# An antibody Fv against a phage tail collar domain

The target is a phage tail collar domain-containing protein from the Terrabacteria group, and the sequence may be just one domain of it.

Target: MDCFIGQIELFPYNFVPQDWIACEGQLLQINANQALYSLLGARYGGNGSTTFGIPNLRGAEPVPGMIYCMALVGLYPMRS

Starting Fv: VH: QVQLQQSGPDVVRPGVSVKISCKGSGYTFTKSAMHWVKQSHAKSLEWIGVILILINDAKYNQKFKGKAAITVDKSSSTAYLELARLTSEDSAIYYCASDVGLDPMAYWGQGTSVTVSS VL: DIVLTQSPATLSVTPGDSVSLSCRASQTAENFLHWYQQKSHESPRLLIKYATTRFSGIPSRFSGSGSGTDFTLSINSVETEDFGMYFCQQDYGSPLTFGAGTKLELK

Computed backbone of the complex, before any changes:
Amino acid sequence: MDCFIGQIELFPYNFVPQDWIACEGQLLQINANQALYSLLGARYGGNGSTTFGIPNLRGAEPVPGMIYCMALVGLYPMRS
Amino acid sequence: QVQLQQSGPDVVRPGVSVKISCKGSGYTFTKSAMHWVKQSHAKSLEWIGVILILINDAKYNQKFKGKAAITVDKSSSTAYLELARLTSEDSAIYYCASDVGLDPMAYWGQGTSVTVSS
Amino acid sequence: DIVLTQSPATLSVTPGDSVSLSCRASQTAENFLHWYQQKSHESPRLLIKYATTRFSGIPSRFSGSGSGTDFTLSINSVETEDFGMYFCQQDYGSPLTFGAGTKLELK
Repeated sequence: MDCFIGQIELFPYNFVPQDWIACEGQLLQINANQALYSLLGARYGGNGSTTFGIPNLRGAEPVPGMIYCMALVGLYPMRS
Repeated sequence: QVQLQQSGPDVVRPGVSVKISCKGSGYTFTKSAMHWVKQSHAKSLEWIGVILILINDAKYNQKFKGKAAITVDKSSSTAYLELARLTSEDSAIYYCASDVGLDPMAYWGQGTSVTVSS
Repeated sequence: DIVLTQSPATLSVTPGDSVSLSCRASQTAENFLHWYQQKSHESPRLLIKYATTRFSGIPSRFSGSGSGTDFTLSINSVETEDFGMYFCQQDYGSPLTFGAGTKLELK
């Protein structure tokens, strides 16, 4: 089963799955994440030229120890 | 081996446009970003802009909006810098420089000299 | 714009000397600060990325330190092939900016 690029999931693991990133407000390089950038732009931070940000969801977890993660790889969500 | 090969030098009159090419090889061209950098005779370096090649999205230093246009031809692995309405202030060496992976401007072309003379 | 101020403008040294080149940012660049070398009539060459990490193939005599607004490039035991210009560059903010450079030259 594929996921969409940028899809956010709540995981009960003590690790971040391969091809996912924890949603902690970090900056990513656009050149390595161009498809994700086309979806998010710089709305969560970054310089909008070489870096962009992802959401910070630390502390929003419904259960302590769970992790919100964002998919870096997957299907591009097309608009209808 | 990563290589960026730029077009040769240009001597042009004021008011004309020039288009500089930069061909990349030895890496996955579309999984990269291409920067353009101006170096004047005072040796200062100015960032012109960057093109995100996969999504064909160009971003510019505000100082160069209206002066510079950055484009890419993915099929030939070639990026272009077009400079409009040239004046003597545009005389410089112009470099392409590629971000590959997490290596910022890790690979540079040999530079293209542009001379604007009356 | 984040202005990068490099000092000194010129360093005159003898091979074997150890030197430090300074780069100060007008506002924080965090660790998004990179160092480039440009020898006479050559293209710039990446030395140090993200303030402290040597790029592949760069000799260990080059090292970088600092974060935020104060950054240093150190060359331990300068060799004759090291003479040229050294630039810092930030990509924390847009536009990306370069310092004016430090010229390293033979005394």

The site has a helical part, including Ile30, Asn31, Ala32, Gln34, Tyr37 and Ser38, which faces VH. Beside it, a loop from Asn47 to Thr50 meets both variable domains, while the strand residues Leu27, Gln29 and Thr51 lie mostly toward VL.

Binder residues always carry VH or VL here, and residues without a prefix are the target's. Numbering is sequential along each chain, with no antibody scheme. All structures and outcomes are computed, from predicted complexes assessed at the interface, and none is measured. Each mutant is made from the incumbent, the best design so far, and compared with it.

## The VL edge and CDR-H1

With VL Phe32Val, predicted affinity falls relative to the incumbent, here the starting Fv. The CDR-L1 phenylalanine lies against Leu27 and Thr51, whereas valine finds no stable contact. The shorter side chain probably cannot reach the strand surface, and nothing makes up for the loss.

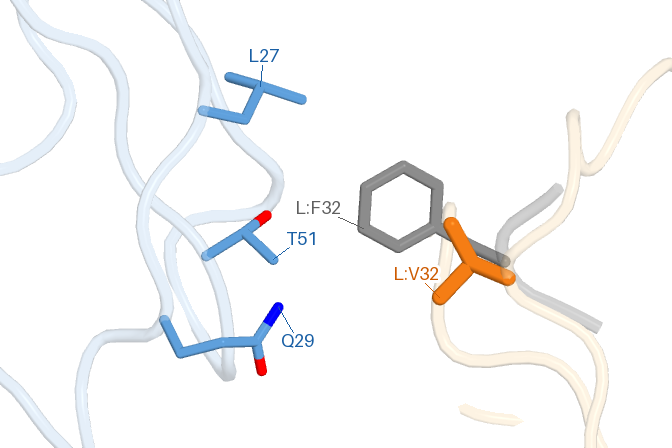
VL Phe32Val beside Leu27, Gln29 and Thr51, with the old side chain gray, the new one orange and target residues blue. Here and below, any dashes link polar atoms that lie close in one sampled model; the text follows the consensus of the predictions, so the two can differ.

The VL Tyr92Thr mutant loses predicted affinity. This CDR-L3 tyrosine only brushes Leu27 and Asn47. Threonine stays near Asn47 but loses Leu27, and VL Ser94 stops packing against Asn47. The ring may help cover the edge of the interface or support its own loop.

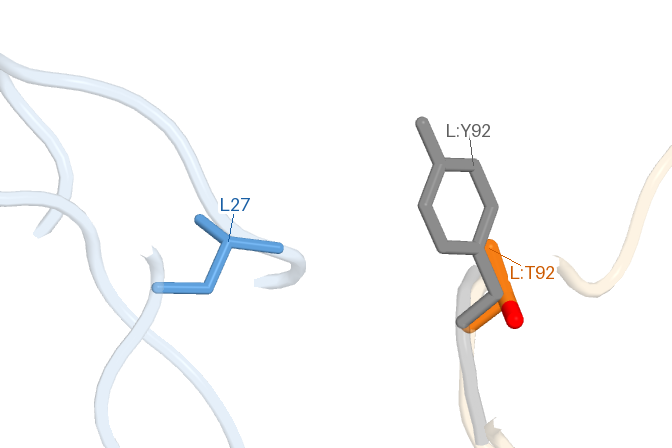
VL Tyr92Thr beside Leu27.

In CDR-H1 the replacement is VH Ala33Asn, and modelled binding declines. Where alanine grazes Asn31, asparagine packs against it and makes a backbone hydrogen bond. VH Ser32 also gains a backbone bond to Asn31, VH Leu102 meets Ala32, and VL Tyr92 settles on Leu27. However, VH Ser32, VH Leu54 and VH Ile55 lose their backbone bonds to Gln34, which appear to be worth more than the gains.

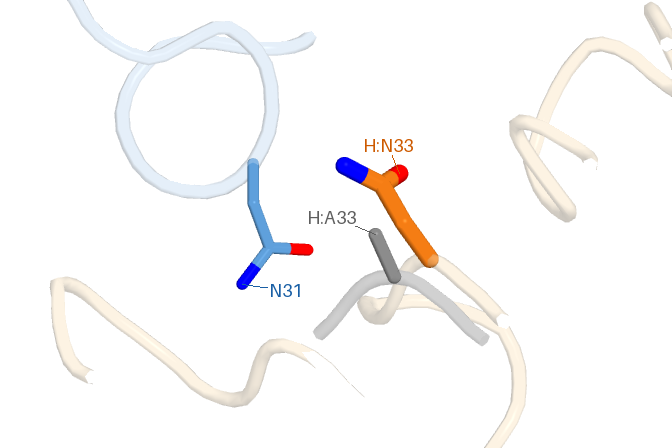
VH Ala33Asn beside Asn31.

Introduced together, VL Phe32Ser and VL Tyr50Trp leave predicted binding about the same. Serine gives up the packing against Leu27 and Thr51, while in CDR-L2 tryptophan trades a hydrogen bond to Gln29 for packing against it. The broad indole may offset the missing phenyl ring, although neither replacement is tested alone. The pair is not kept.

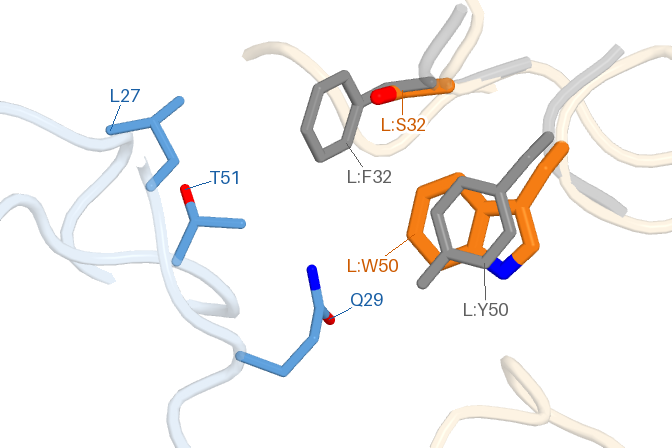
VL Phe32Ser and VL Tyr50Trp with Leu27, Gln29 and Thr51.

## CDR-L3 on the loop, CDR-H2 on the helix

With VL Ser94Glu, computed affinity drops below the incumbent's. Serine both nestles against Asn47 and hydrogen-bonds to Ser49, but glutamate keeps only the bond. A long, charged side chain seems a poorer match for this polar, uncharged loop.

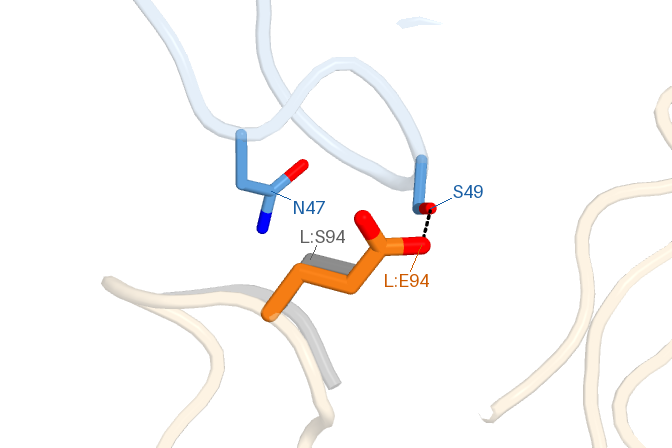
VL Ser94Glu with Asn47 and Ser49.

The VH Leu54His mutant loses a great deal of predicted affinity. Both residues pack against Gln34 and bond to it through the backbone, so the contacts do not explain the drop. Possibly the polar imidazole is more costly to bury than leucine.

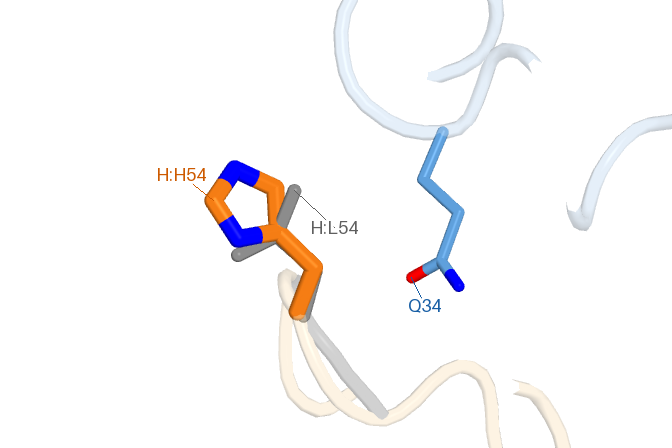
VH Leu54His beside Gln34.

The next replacement is VH Val50Ala, and modelled binding declines sharply. Valine, at the base of CDR-H2, rests against Ser49. With alanine the complex cannot be placed reliably, so there are no new contacts to read. Trimming the valine may remove support beneath the target loop.

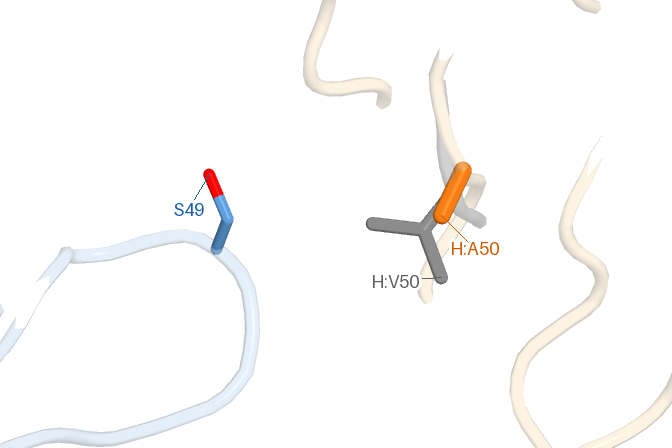
VH Val50Ala beside Ser49.

Introduced together, VH Asp57Thr and VL Tyr92Asn impair predicted binding. The first removes a glancing CDR-H2 contact with Tyr37, and the second loses Leu27 while still skimming Asn47. Their effects cannot be separated, though the result echoes the earlier loss of the VL Tyr92 ring.

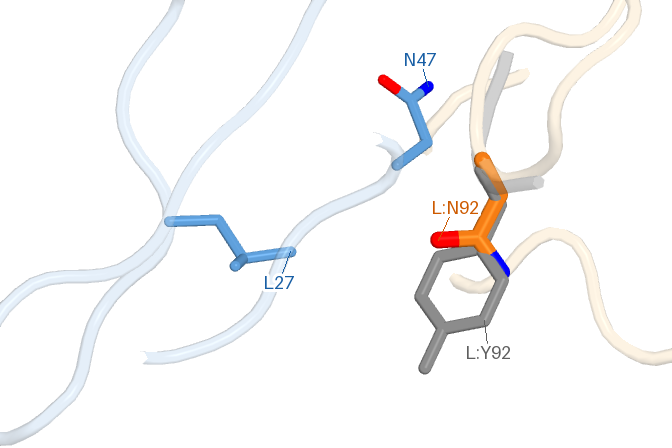
VL Tyr92Asn with Leu27 and Asn47.

With VH Leu54Ser, expected affinity decreases. The packing and backbone bond to Gln34 survive, although VH Lys59 no longer lies against Tyr37. Since histidine and serine both fare worse than leucine, nonpolar surface beside Gln34 probably matters.

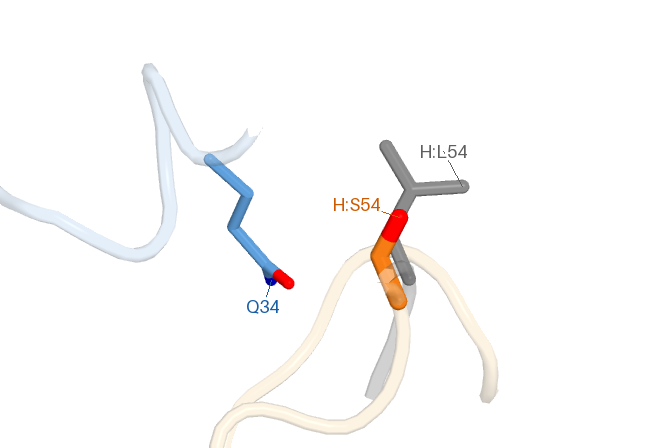
VH Leu54Ser beside Gln34.

The VL Ser94Asp mutant loses computed affinity. Aspartate keeps neither the bond to Ser49 nor the packing against Asn47, and merely grazes both. Shortening the acid is thus no remedy, perhaps because a carboxylate here must shed water without meeting a countercharge.

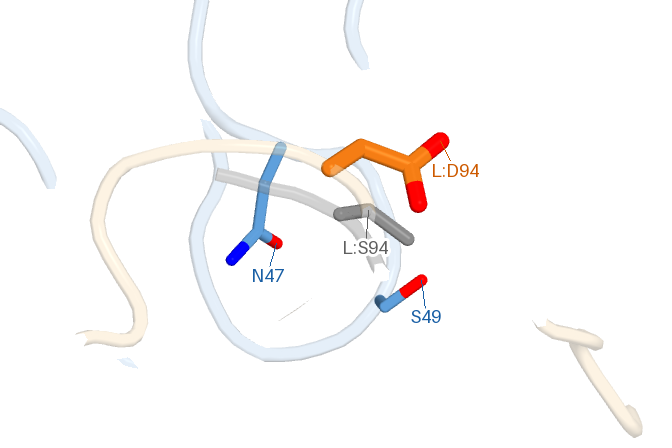
VL Ser94Asp with Asn47 and Ser49.

Next door the replacement is VL Gly93Ala, and predicted binding is essentially unchanged. Either residue makes only slight contact with Asn47. VL Ser94 loses its packing there at no evident cost, so that contact alone is unlikely to explain the earlier CDR-L3 declines. The starting Fv remains the incumbent.

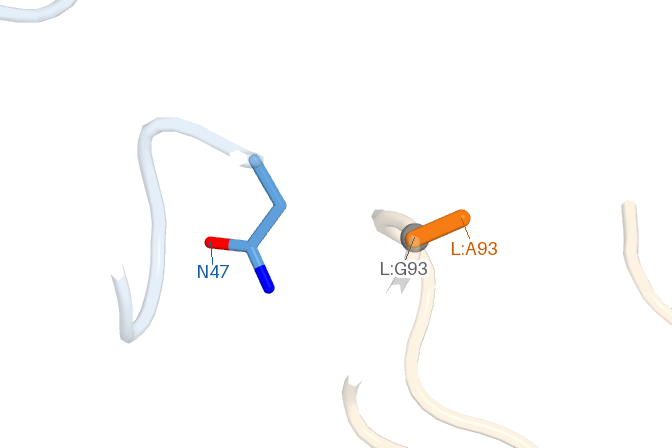
VL Gly93Ala beside Asn47.

When introduced into CDR-L3, VL Asp91Glu improves predicted binding. Aspartate offers just a backbone hydrogen bond to Asn47. Glutamate keeps it, adds hydrogen bonds to Gln29 and Thr50, and packs against Thr50. The extra methylene apparently brings the carboxylate within reach of donors on both strand and loop. VH Ile55 loses its packing with Ser38, as does VL Leu96 with Thr50, but this mutant becomes the incumbent.

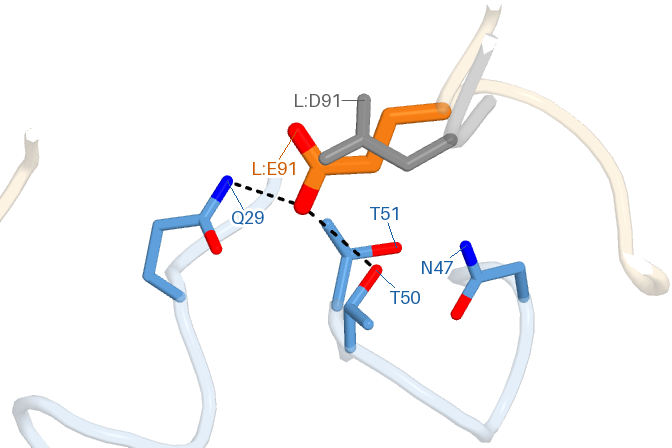
VL Asp91Glu among Gln29, Asn47, Thr50 and Thr51.

With VL Ser94Arg and VL Leu96Phe, computed affinity falls far below that of the new incumbent. Beforehand, the serine engages Asn47 and Ser49, and the leucine lightly touches Asn47 and Thr50. The mutant has no trustworthy binding geometry. The larger side chains may crowd the target loop, but neither can be blamed individually.

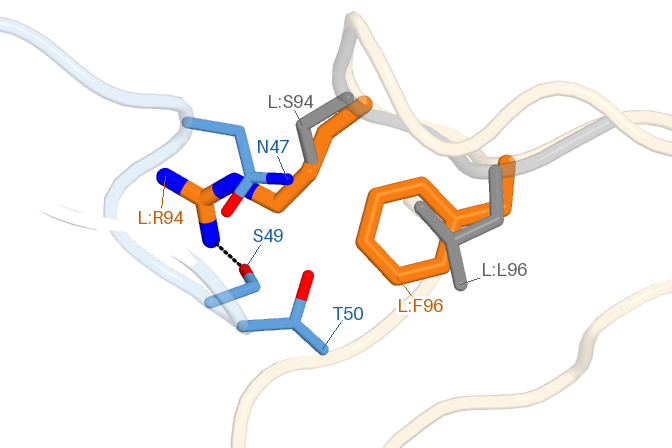
VL Ser94Arg and VL Leu96Phe with Asn47, Ser49 and Thr50.

## The VH loops around the helical face

The VH Lys59Arg mutant loses predicted affinity. Arginine preserves lysine's hydrogen bond to Tyr37 and packing against Ser49, and adds a bond to the Gly48 backbone. VH Ser32 and VH Ala33 also gain contacts with Asn31, but VH Ile53 loses its backbone bond to Gln34. As with VH Ala33Asn, a looser hold on Gln34 may outweigh the additions, and lysine stays.

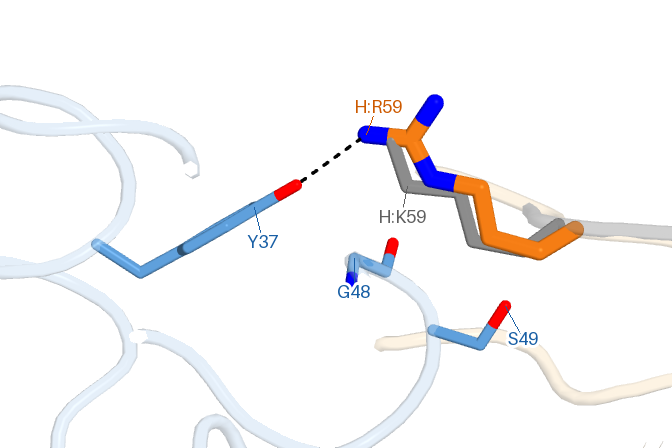
VH Lys59Arg with Tyr37, Gly48 and Ser49.

Also in CDR-H2, the replacement VH Leu52Phe brings an improvement in modelled binding. The incumbent's leucine packs only against Ile30, whereas phenylalanine spans Ile30, Asn31, Gln34 and Ser49. The ring seems to fill the space between helix and loop. VH Ala33 gains packing and a backbone bond with Asn31, and VL Leu96 regains Thr50, although VH Thr30 loses a backbone bond to Gln34. The replacement is carried forward.

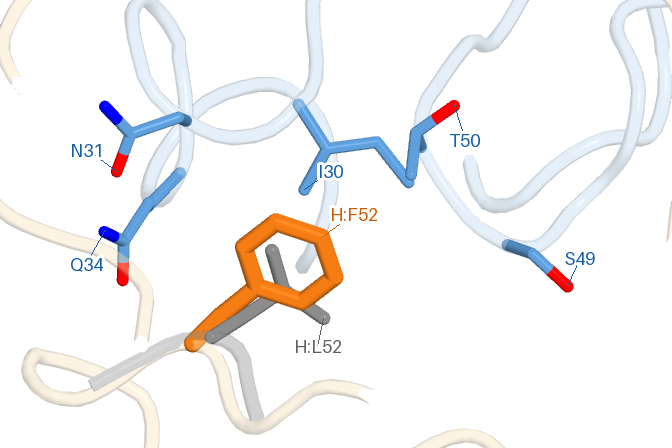
VH Leu52Phe among Ile30, Asn31, Gln34, Ser49 and Thr50.

When introduced into CDR-H3, VH Leu102Glu has little effect on predicted binding. Leucine lies against Gln29, while glutamate only skims Gln29 and Ala32. Tolerance of so different a side chain suggests that this packing contributes little. The incumbent keeps its leucine.

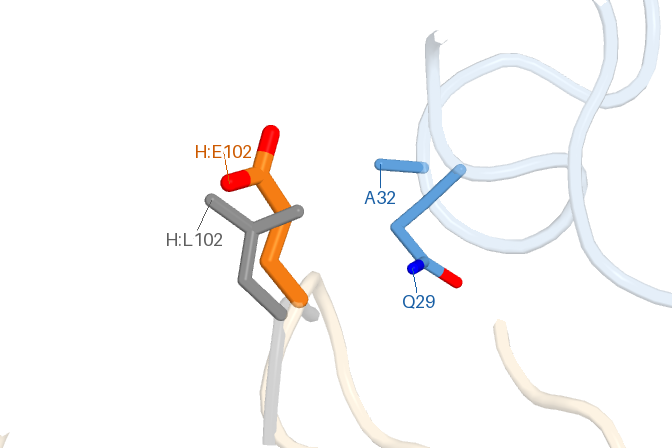
VH Leu102Glu with Gln29 and Ala32.

With VH Ser32Asn and VH Ala33Asp, predicted affinity rises above the incumbent's. The asparagine retains the backbone bond to Gln34 and adds a hydrogen bond to Asn31, a natural pairing of amides. The aspartate keeps alanine's packing and backbone bond with Asn31. Elsewhere, VH Leu102 gains packing against Ala32, and VH Asp99 loses its contacts with Asn31. The new bond is a plausible cause, but the gain belongs to the pair, and both are kept.

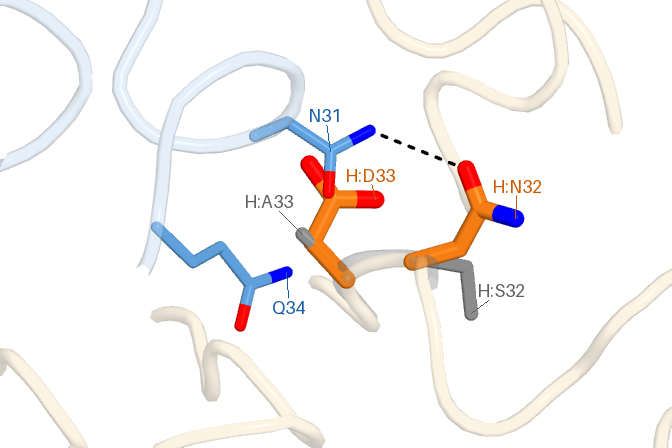
VH Ser32Asn and VH Ala33Asp with Asn31 and Gln34.

## The whole interface

The best design combines VL Asp91Glu, VH Leu52Phe, VH Ser32Asn and VH Ala33Asp. It is predicted to bind far better than the starting Fv, and its interface is modelled with confidence.

Final Fv: VH: QVQLQQSGPDVVRPGVSVKISCKGSGYTFTKNDMHWVKQSHAKSLEWIGVIFILINDAKYNQKFKGKAAITVDKSSSTAYLELARLTSEDSAIYYCASDVGLDPMAYWGQGTSVTVSS VL: DIVLTQSPATLSVTPGDSVSLSCRASQTAENFLHWYQQKSHESPRLLIKYATTRFSGIPSRFSGSGSGTDFTLSINSVETEDFGMYFCQQEYGSPLTFGAGTKLELK

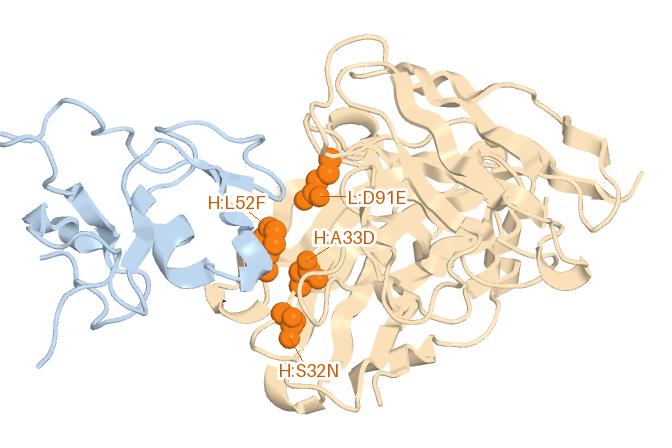
The final complex, with the target pale blue, the binder pale orange and side chains that differ from the start as orange spheres.

On the helical face, the predictions favor a binder that holds Gln34 through the backbone of VH positions 32 and 53 to 55. They prefer an aromatic ring at VH 52 to bridge helix and loop, nonpolar leucine at VH 54, and lysine over arginine at VH 59 beside Tyr37. Asn31 is best met by VH Asn32 and VH Asp33 together.

On the loop and strands, they favor glutamate at VL 91, long enough to reach Gln29 and Thr50. Ser49 is best served by small, neutral serine at VL 94 and valine at VH 50. The rings at VL 32 and VL 92 are worth keeping, although serine at VL 32 is tolerated alongside VL Trp50.

The predictions argue against polar residues at VH 54, a smaller side chain at VH 50, acids at VL 94, and added bulk at VL 94 and VL 96 together. They also disfavor new contacts that come at the expense of CDR-H2's backbone bonds to Gln34.